Editing a minibinder against a HIT domain-containing protein

The target, a HIT domain-containing protein from Pseudomonadota: MHKPFELDRQLLADTLPVGDLPMCRVLLMNDSRYPWLVLVPRRSGLVELDALDRHDRIAVMDDVHCATGALRRACSIDKINLGALGNVVRQLHLHVIGRTHADRAWPAPVWGNGSAIAYPQDAASTRVSTLAGYLAVTRDFRVTEGD

The starting binder, 65 residues long: MEEEERRLADFYAPRFKREMRRNPGDEDALRRIVDVLRAIFRDVFGDDDEDFREFLDEFLRLLRR

Predicted structure:
Amino acid sequence: MHKPFELDRQLLADTLPVGDLPMCRVLLMNDSRYPWLVLVPRRSGLVELDALDRHDRIAVMDDVHCATGALRRACSIDKINLGALGNVVRQLHLHVIGRTHADRAWPAPVWGNGSAIAYPQDAASTRVSTLAGYLAVTRDFRVTEGD
Amino acid sequence: MEEEERRLADFYAPRFKREMRRNPGDEDALRRIVDVLRAIFRDVFGDDDEDFREFLDEFLRLLRR
């Protein structure tokens, strides 16, 4: 018996739910300064990418590809940053971040550059809906039932 | 309806229903969802108003289920 997948509490607290791609839970980082998706492979106890077999690693990267496409269609983007840090939240999660030459941190990484600015509620709803819609048309995507 | 159009409709129908339950009579919230649908439809499937109207008619049918 393996445990069911459960999202880390800190990730849940810092993000807005978007939905599920075939392998990853998709979250929007609640920081309006950057269009910033967080992908969490739905595997219980997963801390590092190299703990996945080849098939699942490919599935993760296919989801990253879809997330990148959704960001580019929804937002004006000069560059995508992709990262998996994990020094604070140990559960494996991949950051897919849309960057522009005018954004607050450019050319530095987004970490350590000011404080997050939460989305206003209407803007959050619109961005989540738009990103989820673009993900939905290209893959088997399911909406996370949010309360 | 094309496979990709159905996926879009299937995604937005429950979201639209949820907004209707949470905010009865809030036409602005409903309009925002339709505007998002239109933008995505135009970008992915083409800028044909007749095609979008046919899609929207089917979408509204799904809401009544």

The site comprises a helical stretch of the target from Q121 to V137, the loop that follows it, and nearby R73. Below, residues numbered above 65 are the target's, and the rest are the binder's unless marked otherwise. Nothing was measured: all structures and effects on binding are a model's predictions. Each candidate was compared with its parent, the best design so far. The starting binder could not be placed reliably on the target.

1. R7F and F11H changed two residues in the binder's first helix, neither with known contacts. The model expected binding to hold, and the parent stayed. The new aromatic rings left the placement unresolved.

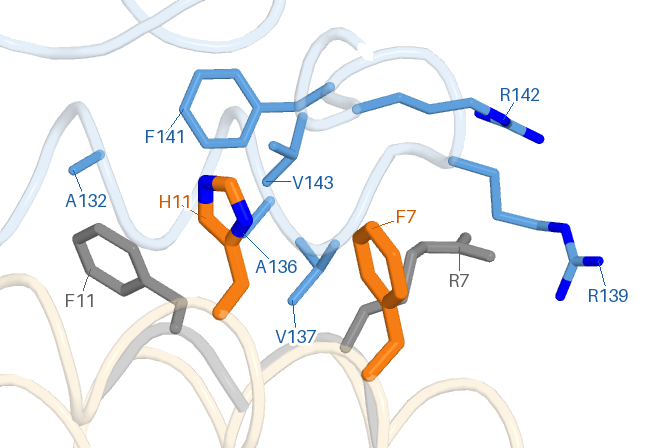
R7F and F11H near target A136, R139 and F141, with old side chains gray, new ones orange and target residues blue. In every panel, a dashed line is a polar contact in that particular model; the text goes by what most predictions agree on, which may be fewer bonds.

2. R22E reversed a charge in the first helix and A39L enlarged a side chain in the second, again without known partners. Predicted binding was on par with the parent's. No dependable pose emerged, and neither edit was kept.

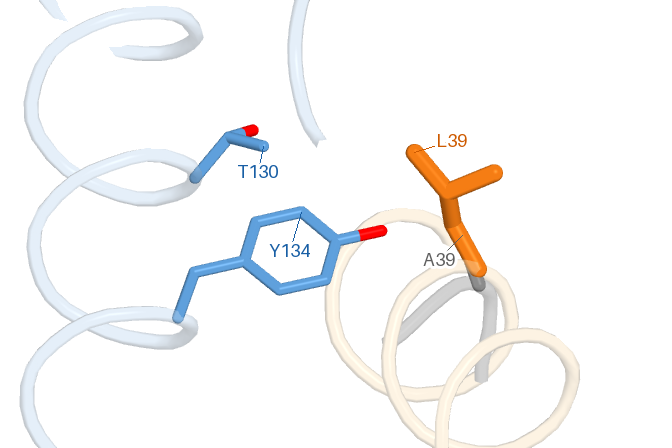
A39L with target T130 and Y134.

3. R15K and D43E made one charge-preserving swap in each helix of the still unplaced binder. Predicted binding was reduced, and both were dropped. With neither design reliably docked, contacts could not explain why.

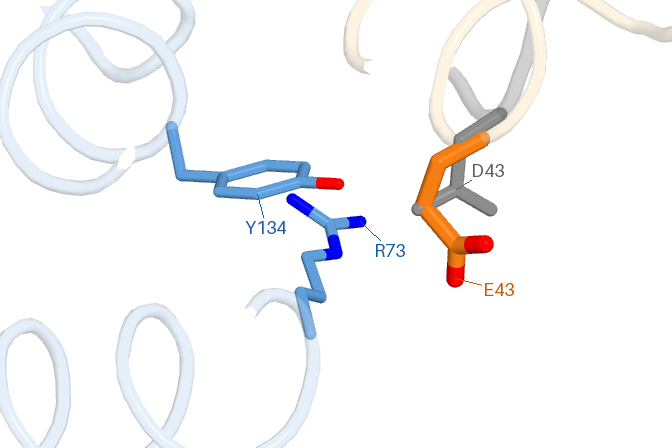
D43E with target R73 and Y134.

4. I33H replaced a second-helix isoleucine that had no assignable contacts. From what the model said, it likely enhanced binding, and this became the parent. The binder now had a credible pose, with H33 grazing S129. A polar ring may suit this serine-bearing patch better than a hydrocarbon, though so light a contact explains little.

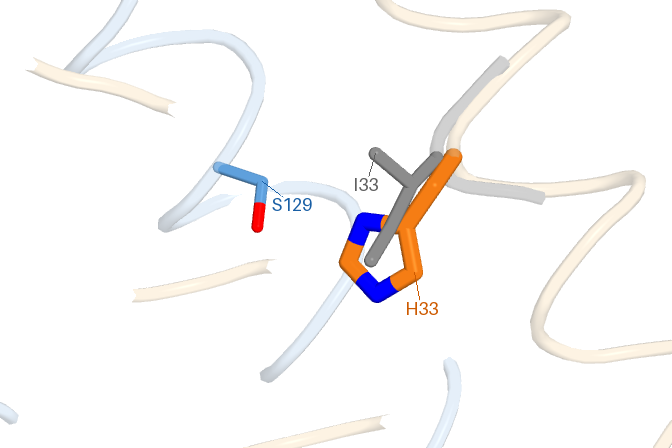
I33H with target S129.

5. R7D and D43W replaced an arginine hydrogen-bonded to the A136 backbone and an aspartate that lay against Y134 and hydrogen-bonded to it. The pair was predicted to be strongly affinity-reducing and was discarded. The pose became uncertain again. Losing either hydrogen bond, or crowding Y134 with tryptophan, could have been responsible.

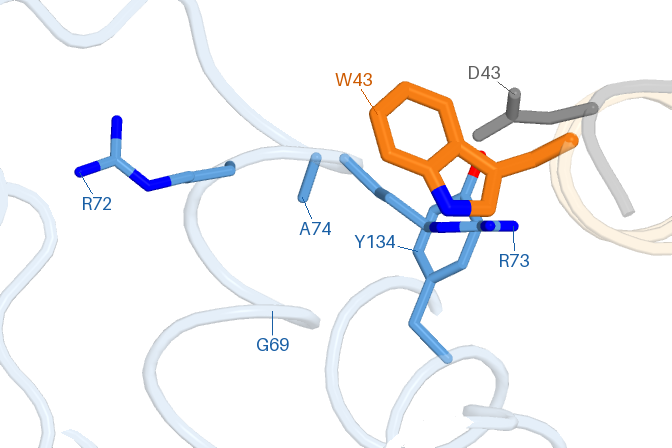
D43W, laid onto the parent's pose, with target R73 and Y134.

6. L8Y and F11I altered the first helix, where L8 touched G133 and V137, and F11 touched A132 and A136. Predicted binding was much higher, and both edits were carried forward. Y8 covered G133, A136 and V137 and hydrogen-bonded to the G133 backbone, while I11 met A136, R139 and F141. Y12 settled against A132 and G133, and R15 bonded to the S125 backbone. Glycine and alanine leave the target helix exposed, which probably suits a tyrosine lying across it, but the edits shared the credit.

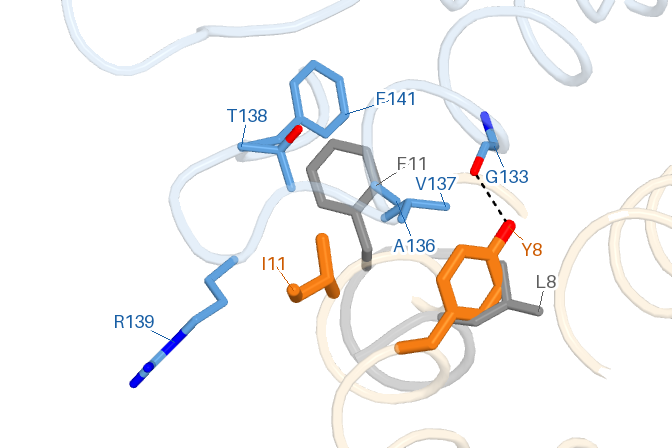
L8Y and F11I, with the old binder laid onto the new pose, near target G133, A136, V137 and F141.

7. Y12G and R18E came next. Y12 covered A132, G133 and A136 and hydrogen-bonded to the S129 backbone; R18 bonded to the T144 backbone and formed a salt bridge with D147. The model expected binding to fall sharply, so the parent stayed. Neither replacement kept a lasting contact, and Y8 lost its hydrogen bond. Glycine removes a broad ring and tends to loosen helices, while glutamate could repel D147.

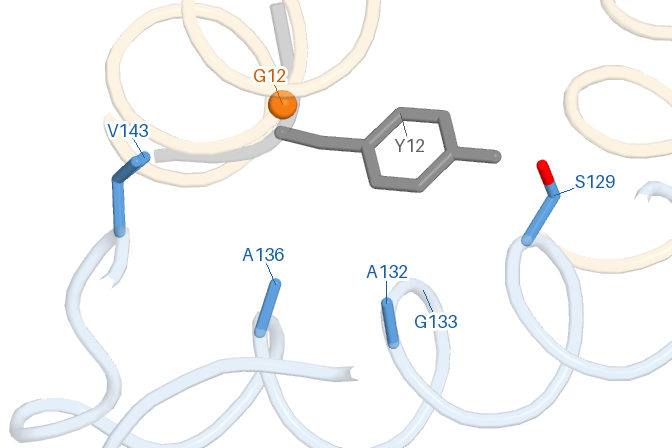
Y12G with target S129, A132, G133 and A136.

8. I11A shortened the side chain resting against A136, R139 and F141. Predicted binding was worse than the parent's, and the edit was dropped. Alanine only brushed A136, F141 and V143, so it was probably too small to fill the space between the target's helix and loop.

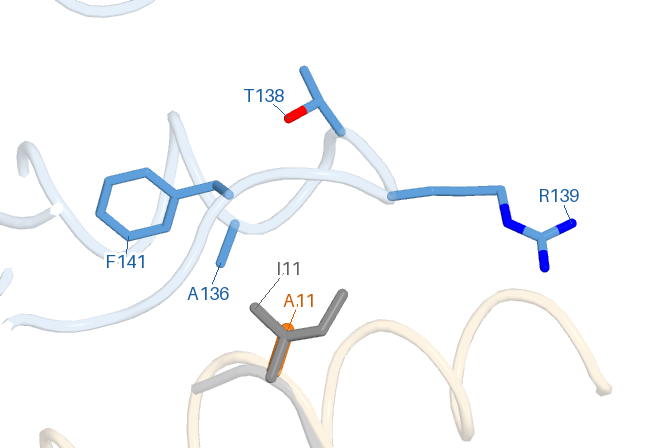
I11A with target A136, R139 and F141.

9. I11W enlarged that same side chain, while R22H replaced an arginine paired with D147. Predicted binding was greatly reduced, and neither was kept. The binder could no longer be placed reliably. Tryptophan may have overfilled the space, but the loss of R22's charge was a possible cause too.

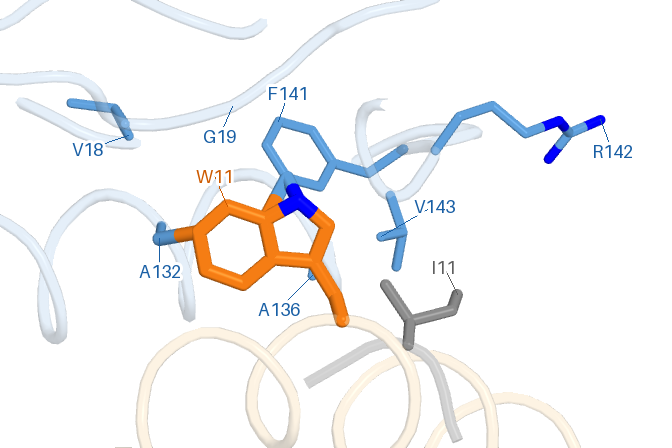
I11W with target A132, A136, F141 and V143.

10. R7V and R18K replaced arginines touching R139 and the T144 and D147 pair, respectively. By the model's account they likely had no net effect, and the parent stayed. V7 still touched R139, while K18 lay against D147 without the salt bridge or the T144 bond. R18's polar links therefore looked dispensable, unless V7 compensated.

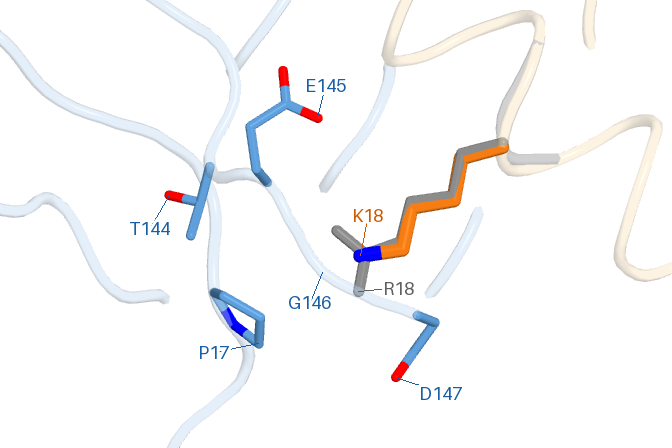
R18K with target T144 and D147.

11. Y8L undid the tyrosine spanning G133 to V137, and R18I removed the arginine linked to T144 and D147. The model classed the pair as strongly affinity-reducing, and it was rejected. L8 retained G133 and V137 but lost A136 and the hydrogen bond; I18 rested on E145. Y12 also lost its bond to S129, suggesting that the tyrosines help seat each other, although Y8L was not tested alone.

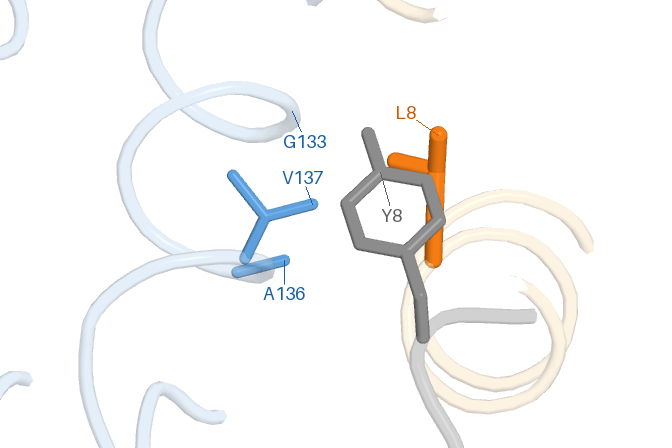
Y8L with target G133, A136 and V137.

12. P14F replaced a first-helix proline that grazed V143, and H33L a histidine now hydrogen-bonded to S125 and S129. Predicted binding was much lower, and the parent stood. F14 lay against V143, but L33 merely skimmed S129, and I11 lost A136 and R139. Leucine, like the original isoleucine, cannot hydrogen-bond to the serines; the larger residue at 14 may also have displaced the helix.

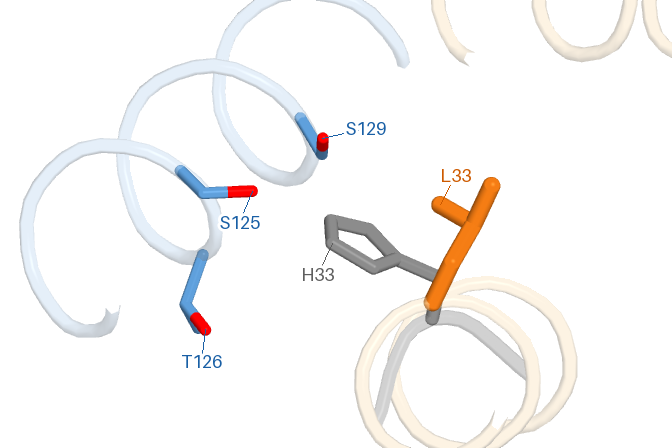
H33L with target S125, T126 and S129.

13. R22L and R32M removed two salt bridges, from the first helix to D147 and from the second to D122. The model expected a steep fall in binding, and both were dropped. L22 made no lasting contact, and M32 only brushed S125 and T126. Neutral side chains presumably could not replace the attraction to these aspartates, though their separate costs were unknown.

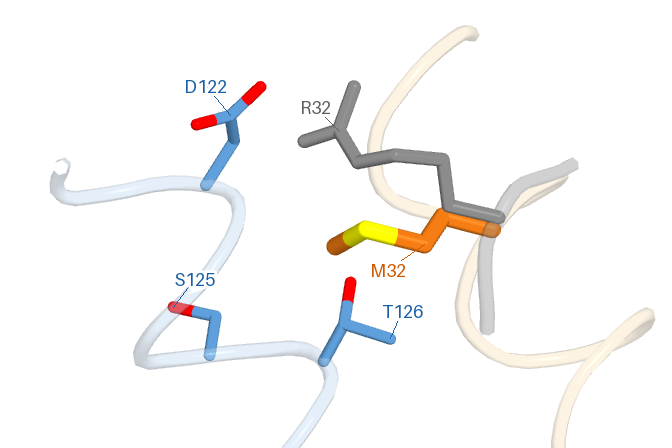
R32M with target D122, S125 and T126.

14. E19K reversed the charge of a first-helix glutamate hydrogen-bonded to S125. Predicted binding was far worse than the parent's, which was retained. K19 grazed S125 and S129, while R15 lost its hold on S125 and V128. A positive charge one turn from R15 may have pushed that arginine out of place.

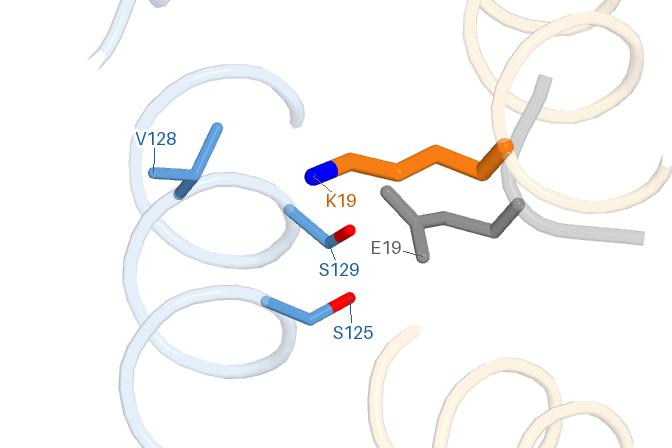
E19K with target S125, V128 and S129.

15. E19Y and R32S replaced the partners of S125 and D122. Predicted binding dropped sharply, and the candidate was set aside. No trustworthy pose remained. Tyrosine may have crowded the target helix, and serine lacked the charge and reach to pair with D122.

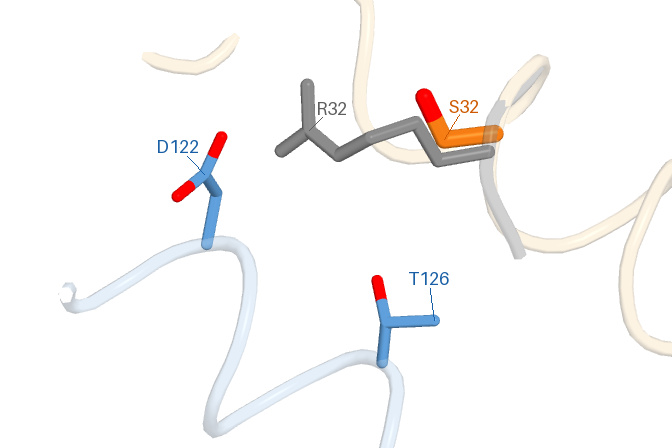
R32S with target D122 and T126.

16. R18I and E19A removed the links to T144 and D147 and the hydrogen bond to S125. From what the model said, they likely enhanced binding, and this became the parent. I18 rested on E145, and A19 lightly touched S125 and S129. R15 gained a hydrogen bond to S125 and contact with A132, and R21 formed a salt bridge with E145. Alanine may have given R15 room, though neither edit was isolated. In hindsight, the lost S125 bond alone probably did not explain candidate 14, and Y8L became the likelier cause in candidate 11.

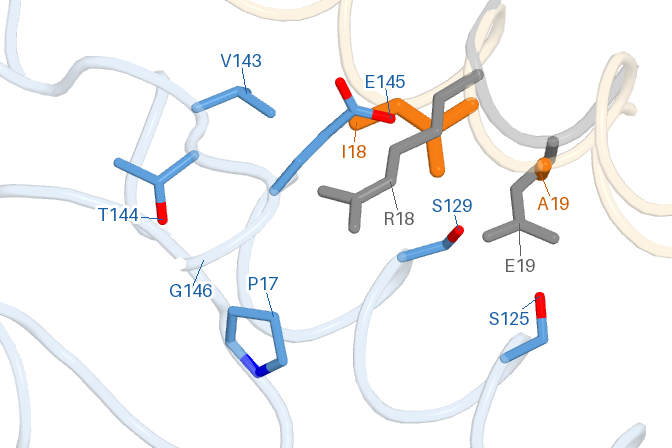
R18I and E19A with target S125, S129 and E145.

17. R32V replaced the arginine that lay against D122 and formed a salt bridge with it. The edit was predicted to reduce affinity and was not kept. V32 just reached T126. This single change supported the inference, consistent with the methionine and serine candidates, that position 32 benefits from a long, positive side chain.

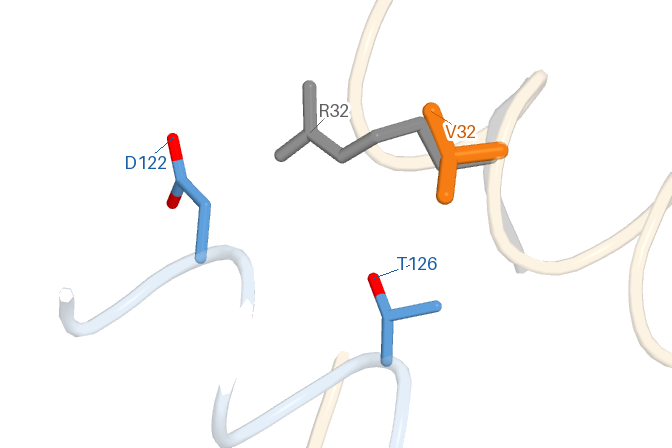
R32V with target D122 and T126.

The best design was candidate 16, carrying L8Y, F11I, R18I, E19A and I33H. It had a confidently modelled interface and far better predicted binding than the start.

Its sequence: MEEEERRYADIYAPRFKIAMRRNPGDEDALRRHVDVLRAIFRDVFGDDDEDFREFLDEFLRLLRR

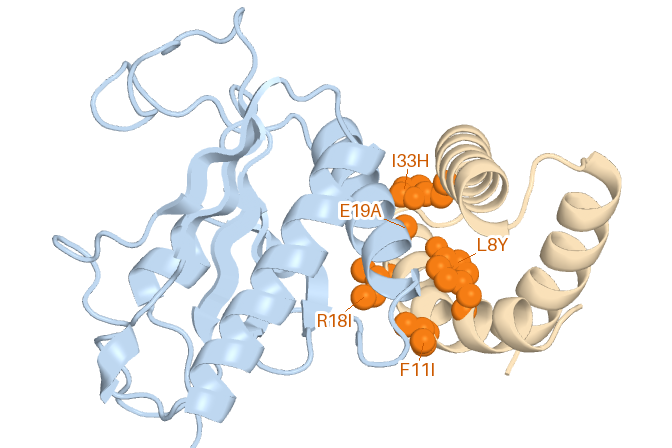
The final complex, with the target pale blue, the binder pale orange and side chains that differ from the start as orange spheres.

The predictions favored two helices lying along the target helix. On the binder's first helix, they favored tyrosines at 8 and 12, covering the small residues around G133 and bonding to exposed backbone, and a medium hydrophobic residue at 11 against F141. R15 reached S125 and S129, apparently helped by a small neighbour at 19, while I18 and R21 met E145. On the second helix, they favored arginine at 32 for D122 and histidine at 33 for the two serines. V36, I40 and V44, never varied, supplied a nonpolar strip from S129 to V137, and D43 engaged R73 and Y134.

The clearest things to avoid, each tested alone, were alanine at 11, lysine at 19 and valine at 32. Evidence from paired edits also argued, less directly, against removing either tyrosine, putting tryptophan at 11 or 43, or returning position 33 to a hydrocarbon side chain.